Student: A lone arginine stands out among the mostly nonpolar helix residues of this site on the bacterial regulatory protein ArsR. How does a nanobody engage it?

Target sequence: MLEALLGTKNRELTLQYLLVFNEGYAREIAKYFDVSLPSIQNQLQHFEANGLALSKMSGRTKVYFLNPRYAFLEELTALLVKARSYYKPELKEKFEMQRKRPRRVGKPL

Starting nanobody: QLQLVESGGGLVQAGGSMRLSCAASRNIKYYTVGWHRQAPGKQRELVAKILVHDPTYADSVKGRFTISRDNTKNTVYLQMNSLKVEDTAVYYCAALKPGERYPYWGQGTQVTVSS

Structure prediction before any mutation:
């Protein structure tokens, strides 16, 4: 939906994952969308380098989440929610909270 | 220091309806707002959540409950229809800002469904 603005579909999908599931690491996101791990790693590294995402270590795993102090996070949230309303049903289902989400300690929403 | 206040709970007969409200002390337009419930002796479980205008439901309530929001009142609602005795619980509102790790919680409102 947003390739004209974001450049790639994988960048859009990575942002959607972090927004809907609150966090993620590269391998789970790549597996979730059946895309290459390096593609997702590149998106996450790009987001962190530019202040859109932050990371923390959970054991040996680098876990990313959207930066709550990113100046345009509210506008990006609205844009991503709007974009999902145009997704085909198959893709929209991937963002339903009772499906496919890996278990995470301390994430009740 | 977002404050959330639930209201609208009480006693209702099975098959009945009830609407819960969660009033926020400030704008929650971009927050994910969820309703959780906890029955005696059980763990708190997610019932429904809404991100902006995009709702999601637990399987146990799908088709019976509807979550909605009114951003002009900073309020999120849970419309509960076709209530069952197993819906009896304390219902809690939670709100999570995008990028934050922990939600703000309300204090809860009791819902009791009698047969």
């Amino acid at each position: 939906m947003l390739e004209a603005l974001l450049g790639t579909k994988n960048r859009e999908l990575t942002l959607q994952y972090l927004l809907v599931f609150n966090e993620g690491y590269a391998r789970e996101i790549a597996k979730y969308f059946d895309v290459s791990l390096p593609s997702i790693q590149n998106q996450l590294q790009h987001f962190e380098a530019n202040g859109l995402a932050l990371s923390k270590m959970s054991g040996r795993t680098k876990v990313y989440f959207l930066n709550p102090r990113y100046a345009f996070l509210e506008e990006l949230t609205a844009l991503l929610v709007k974009a999902r309303s145009y997704y085909k049903p198959e893709l929209k289902e991937k963002f339903e909270m009772q499906r496919k989400r890996p278990r995470r300690v301390g994430k009740p929403l | 220091q977002l404050q959330l206040v639930e209201s609208g709970g009480g006693l209702v007969q099975a098959g009945g309806s009830m609407r819960l409200s969660c009033a926020a002390s400030r704008n929650i337009k971009y927050y994910t707002v969820g309703w959780h419930r906890q029955a005696p002796g059980k763990q708190r479980e997610l019932v429904a959540k809404i991100l902006v205008h995009d709702p999601t439901y637990a399987d146990s309530v799908k088709g019976r409950f509807t979550i909605s929001r009114d951003n002009t009142k900073n309020t999120v609602y849970l419309q509960m229809n076709s209530l069952k005795v197993e819906d009896t619980a304390v219902y809690y509102c939670a709100a999570l800002k995008p990028g934050e790790r922990y939600p703000y919680w309300g204090q809860g409102t009791q819902v009791t469904v009698s047969s």

Tutor: All structures and outcomes here are computed predictions, not measurements. Binder Asp54 in CDR2 forms a salt bridge with that arginine, target Arg84, while binder Leu51, Val52 and His53 gather around target Val81. CDR3 and the framework meet the target's tail. Each trial mutates the best binder so far, called the reference.

Student: True or false: Thr56 to Met with Gly99 to Ile would outperform the starting design.

Tutor: False, it is predicted to underperform badly. Originally, binder Thr56 rests against target Glu96 and Met97, and Gly99 grazes target Phe65, Leu66 and Pro68. The variant has no reliable placement, so contacts cannot assign the blame.

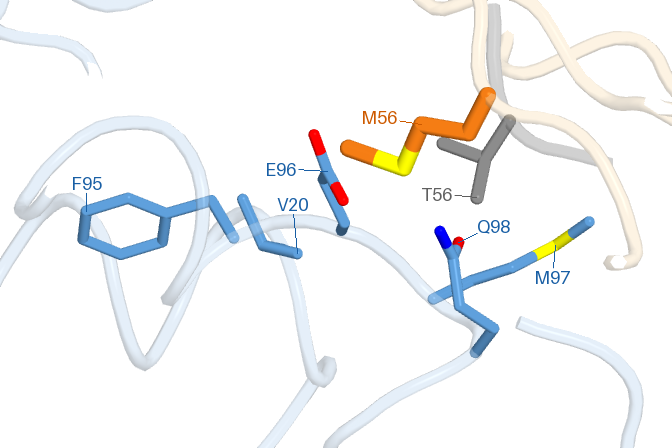
Thr56 to Met near target Glu96 and Met97, with the old side chain gray, the new one orange and target residues blue. Here and below, any dashes link polar atoms that lie close in one sampled model; the discussion ignores those that don't recur across predictions.

Student: Does Gly99 to Met alone make a weaker binder?

Tutor: Yes, far weaker in the prediction, again without a dependable pose. Glycine has no side chain and allows unusual backbone angles, so the spot beside target Leu66 and Pro68 probably needs its smallness or its flexibility.

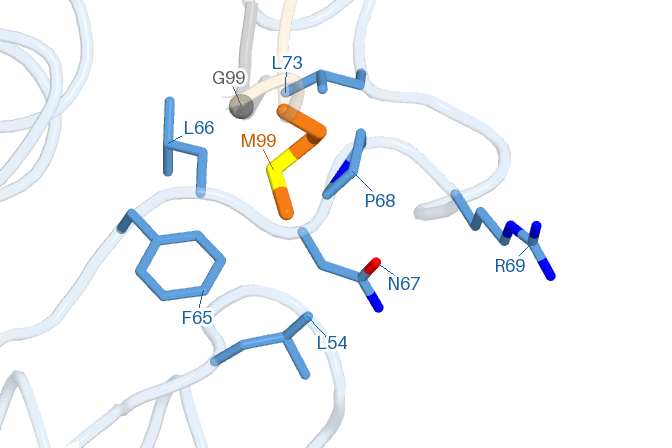
Gly99 to Met, laid onto the reference pose near target Leu66 and Pro68.

Student: If we introduce Val52 to Leu, should we expect improvement?

Tutor: Yes, a large improvement is expected, and this becomes the reference. Valine touches only target Val81, whereas leucine also reaches Thr77 and Ala78. The longer hydrophobic side chain seems to cover this helix better. Elsewhere, binder Leu51 gains target Thr77 and binder Lys62 pairs with target Glu96, although binder Thr56 and Leu96 each lose a contact.

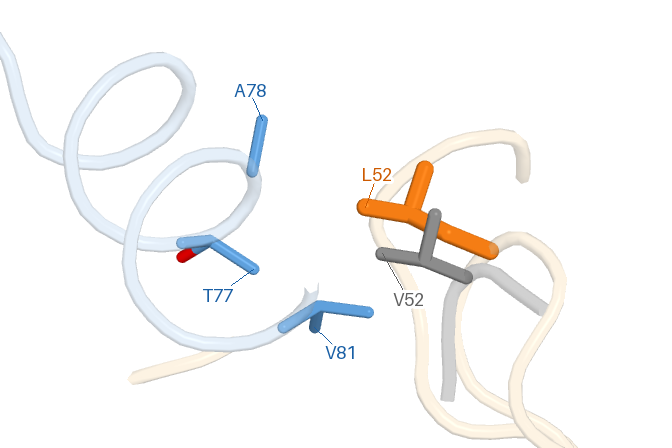
Val52 to Leu beside target Thr77, Ala78 and Val81.

Student: Is the variant with Glu100 to Thr and Arg101 to Trp a stronger binder?

Tutor: No, it is modelled as weaker. Binder position 100 only skims the target either way. Tryptophan keeps arginine's contact with target Phe65 and removes a like-charge encounter with target Lys56, but trades a salt bridge to target Glu23 for a hydrogen bond. That trade may cost something, though neither mutation is tested alone.

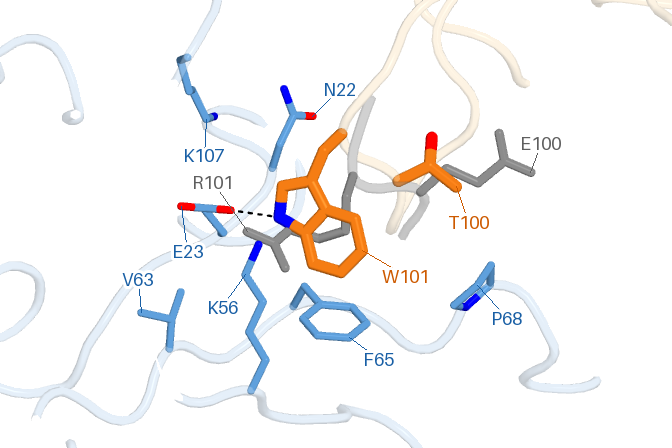
Arg101 to Trp and Glu100 to Thr near target Glu23, Lys56, Phe65 and Pro68.

Student: Would ordering Tyr30 to Thr with Gly99 to Leu give me a better binder?

Tutor: No, a far worse one is predicted. Binder Tyr30 lies against target Glu74 in the reference, but the variant cannot be placed with confidence. Given the methionine result, replacing the glycine may be enough to explain it.

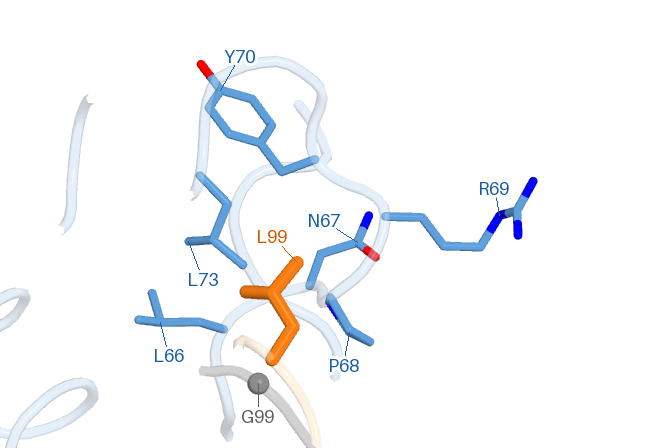
Gly99 to Leu, overlaid on the reference pose near target Leu66, Pro68 and Leu73.

Student: True or false: Asp54 to Pro with Arg101 to His would outperform the reference.

Tutor: False, it is expected to fall far short, and its pose is uncertain. Both replaced residues make salt bridges, to target Arg84 and Glu23 respectively, and proline also constrains the backbone. Any of these factors could matter.

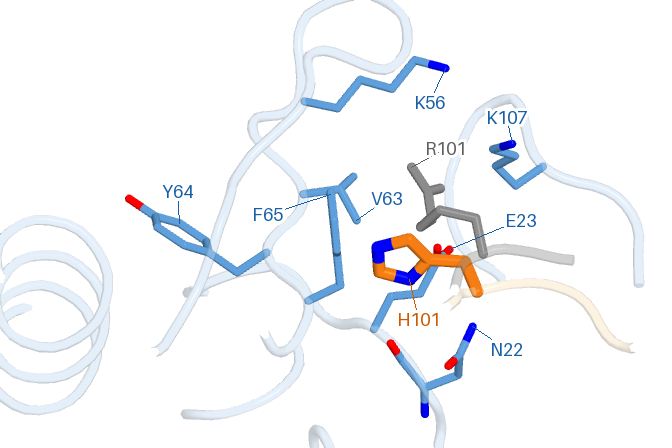
Arg101 to His, laid onto the reference pose near target Glu23, Lys56 and Phe65.

Student: Does Tyr30 to Ile with Asp54 to Gly weaken binding?

Tutor: Yes, predicted binding is weaker. Isoleucine touches target Leu73 and Thr77 as well as Glu74, but glycine gives up the bridge to target Arg84. The pose shifts: among other changes, binder Lys29 pairs with target Glu74 while binder Lys62 leaves target Glu96. Losing the aspartate is a plausible cause, but is not isolated.

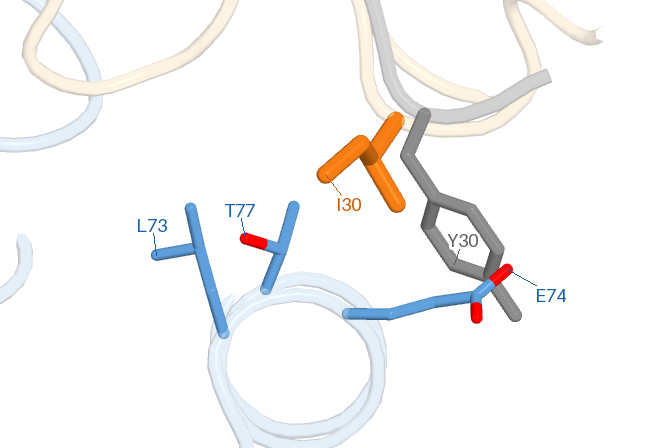
Tyr30 to Ile beside target Leu73, Glu74 and Thr77.

Student: If we introduce Ala58 to Ile and Gly99 to Ala, should the binder improve?

Tutor: No, expect a steep decline. Both positions go from glancing contact to closer packing, isoleucine against target Met97 and Gln98, alanine against target Leu66 and Pro68. Yet binder Pro98 loses target Leu19, and binder Arg101 loses target Phe65. Even one added methyl group may displace CDR3.

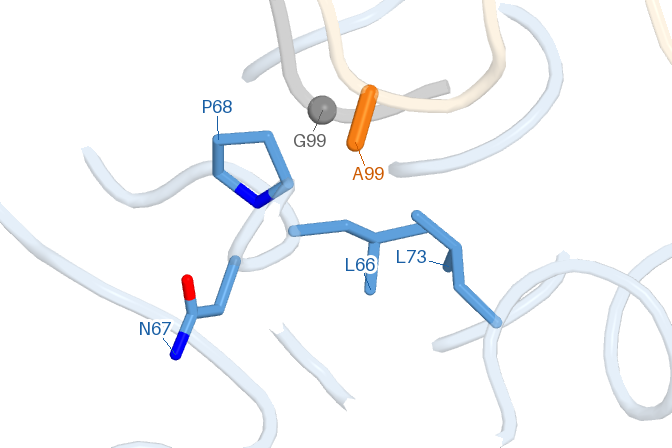
Gly99 to Ala beside target Leu66 and Pro68.

Student: Is the variant with Tyr57 to Ile and Gly99 to Tyr stronger?

Tutor: No, it is computed to be much weaker, with no trustworthy pose. Binder Tyr57 only brushes target Met97, so the likelier culprit is a large ring where the glycine sat.

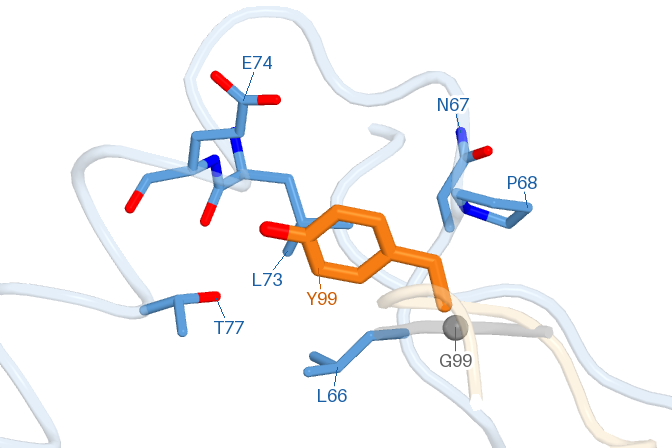
Gly99 to Tyr, overlaid on the reference pose near target Leu66, Pro68 and Leu73.

Student: Would ordering Gly99 to Ser with Glu100 to Gly get me a better binder?

Tutor: No, a much worse one is expected. Both original residues lightly touch target Pro68, and the variant finds no convincing pose. Apparently a small side chain with a glycine next door cannot stand in for the original pair.

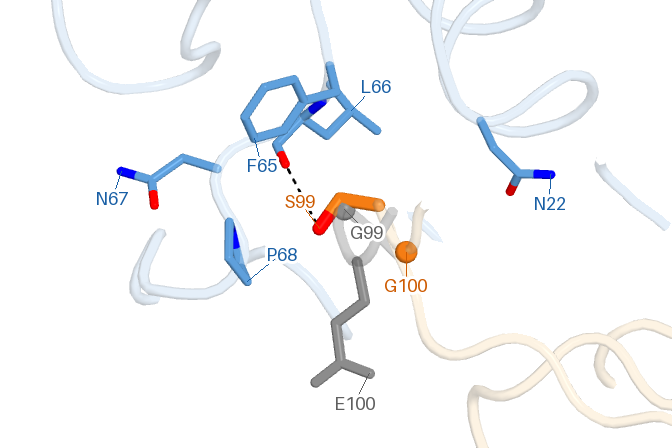
Gly99 to Ser and Glu100 to Gly near target Phe65, Leu66 and Pro68.

Student: True or false: Tyr30 to Trp with Tyr57 to Ala would outperform the reference.

Tutor: True, it is predicted to, and both mutations carry forward. Where tyrosine meets only target Glu74, tryptophan hydrogen-bonds to it and spreads over Thr77 and Ala78. Binder position 57 still just grazes target Met97, while binder Thr56 gains target Glu96. Either mutation could be responsible.

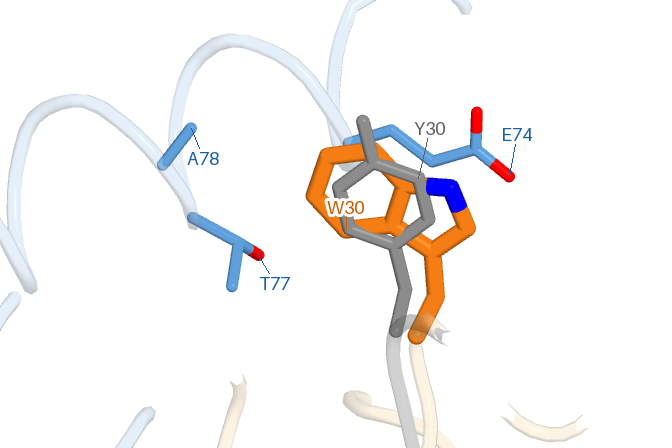
Tyr30 to Trp beside target Glu74, Thr77 and Ala78.

Student: Does Leu96 to Gln with Pro98 to Tyr make the binder weaker?

Tutor: Yes, far weaker as modelled. Glutamine hydrogen-bonds to the backbone of target Leu109 but drops leucine's contact with target Asn22. Tyrosine, like proline, meets target Leu19 and Leu73. Losses elsewhere include binder Lys49's hydrogen bond to target Val20 and binder Arg101's bridge to target Glu23, suggesting that the original pair helps seat the binder.

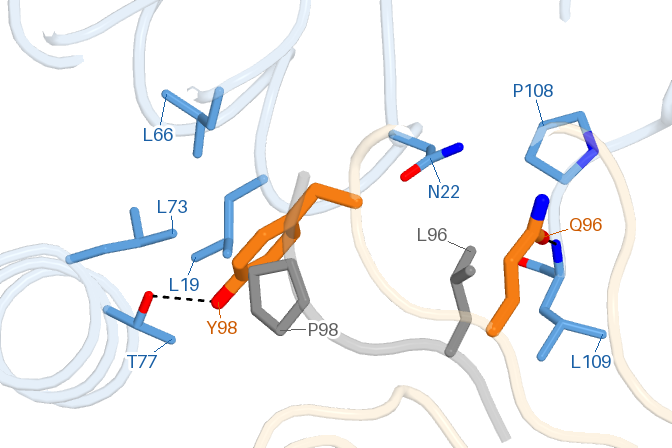
Pro98 to Tyr and Leu96 to Gln near target Leu19, Asn22, Leu73 and Leu109.

Student: Should we expect improvement from Thr56 to Val with Ala94 to Trp?

Tutor: No, expect a decline. Valine keeps threonine's contact with target Glu96, and tryptophan presses on target Leu109, which alanine hardly reaches. However, binder Leu46 loses target Met97. The added bulk or the missing hydroxyl may hurt, but the contacts do not settle which.

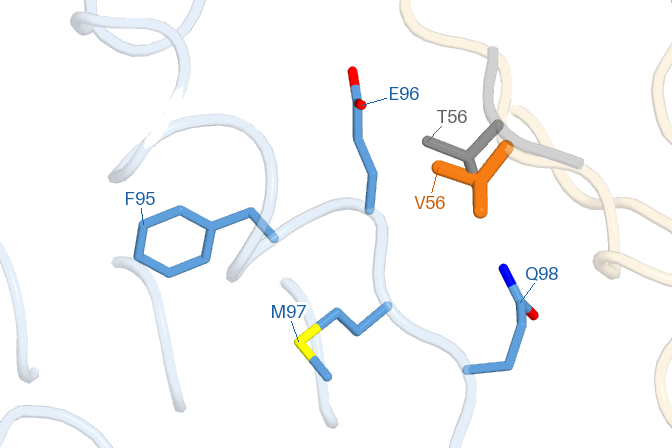
Thr56 to Val near target Glu96 and Met97.

Student: Is the variant with Trp30 to Tyr and Tyr102 to Asp stronger?

Tutor: No, it is predicted to bind about as well, so the reference stays. Binder position 30 loses its hydrogen bond to target Glu74 and its reach to Thr77 and Ala78, while position 102 has no consistent contact either way. Binder Thr56 swaps target Glu96 for a hydrogen bond to Met97. Tryptophan's extra contacts may be dispensable.

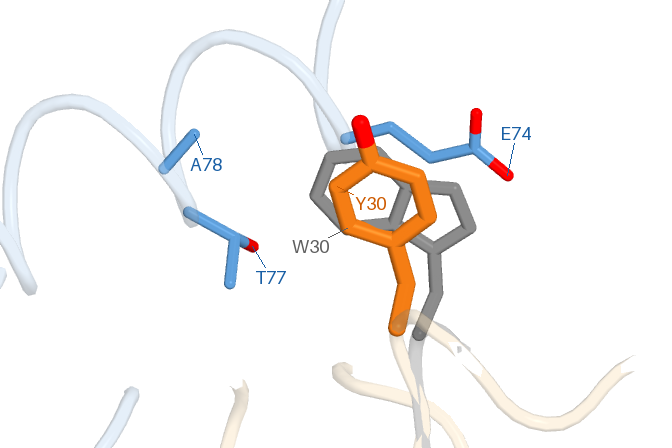
Trp30 to Tyr beside target Glu74, Thr77 and Ala78.

Student: Would ordering Pro98 to Met with Gly99 to Ala give me a better binder?

Tutor: No, the prediction is a worse one. Methionine keeps target Leu73 but leaves Leu19 for Glu74 and Thr77, and alanine again presses on target Leu66 and Pro68. Binder Leu52 loses target Thr77, so the new packing may come at the expense of the old.

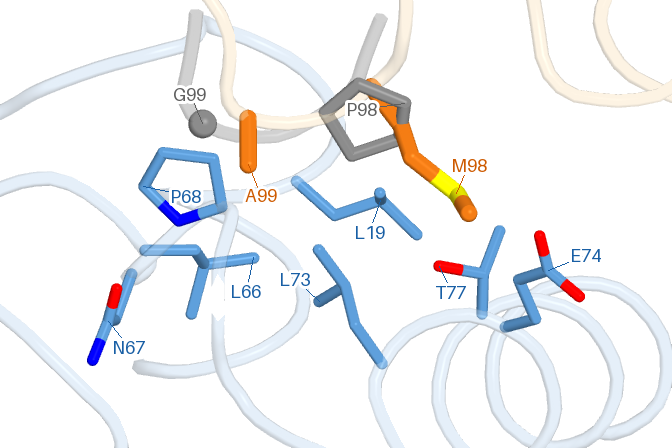
Pro98 to Met and Gly99 to Ala near target Leu19, Pro68, Leu73 and Thr77.

Student: True or false: Trp30 to Tyr with Thr56 to Asn would outperform the reference.

Tutor: True, it is expected to, and it becomes the reference. Tyrosine again touches only target Glu74. Asparagine keeps threonine's contact with target Glu96, adds Met97 and hydrogen-bonds to its backbone, a good use of an amide beside a loop. Since the other trial restoring this tyrosine ties, asparagine is the likelier contributor, though it is never tested alone.

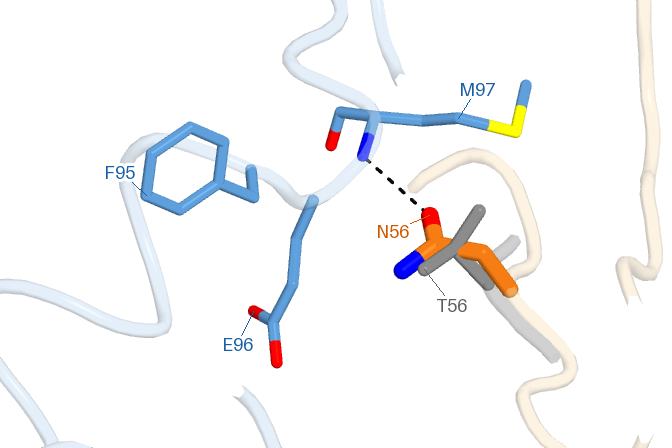
Thr56 to Asn beside target Phe95, Glu96 and Met97.

Student: Which design ranks best overall?

Tutor: That one, predicted to be far better than the start, with a confidently modelled interface. It carries Val52 to Leu, Thr56 to Asn and Tyr57 to Ala.

Its sequence: QLQLVESGGGLVQAGGSMRLSCAASRNIKYYTVGWHRQAPGKQRELVAKILLHDPNAADSVKGRFTISRDNTKNTVYLQMNSLKVEDTAVYYCAALKPGERYPYWGQGTQVTVSS

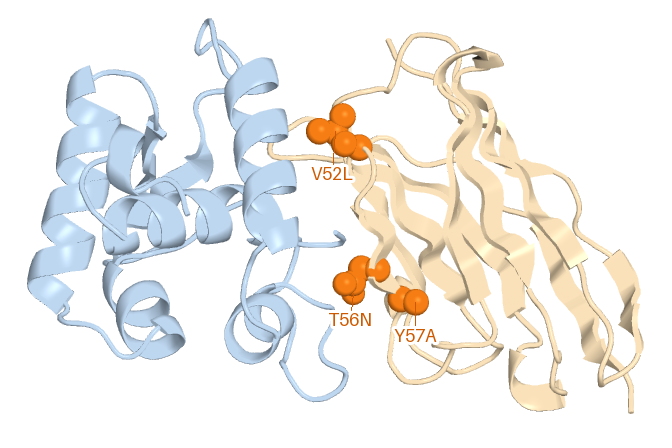
The final complex, with the target pale blue, the binder pale orange and side chains that differ from the start as orange spheres.

Student: What does this target want from a binder?

Tutor: The predictions favor hydrophobic cover from binder Leu51 and Leu52 on the target helix around Thr77 and Val81, with Leu52 the only gain traced to a single mutation. Less directly, they favor binder Asp54 opposite target Arg84, a polar Asn56 at the backbone of target Met97, and an aromatic residue at binder position 30 beside target Glu74. The best design also keeps binder Pro98 on target Leu19 and Leu73, binder Arg101 on target Phe65, and binder His36, Leu96 and Trp105 around the target's tail.

They argue against adding bulk to CDR3 simply to gain contacts, and above all against replacing binder Gly99. Every variant with a side chain there ranks lower, although only methionine is tested alone.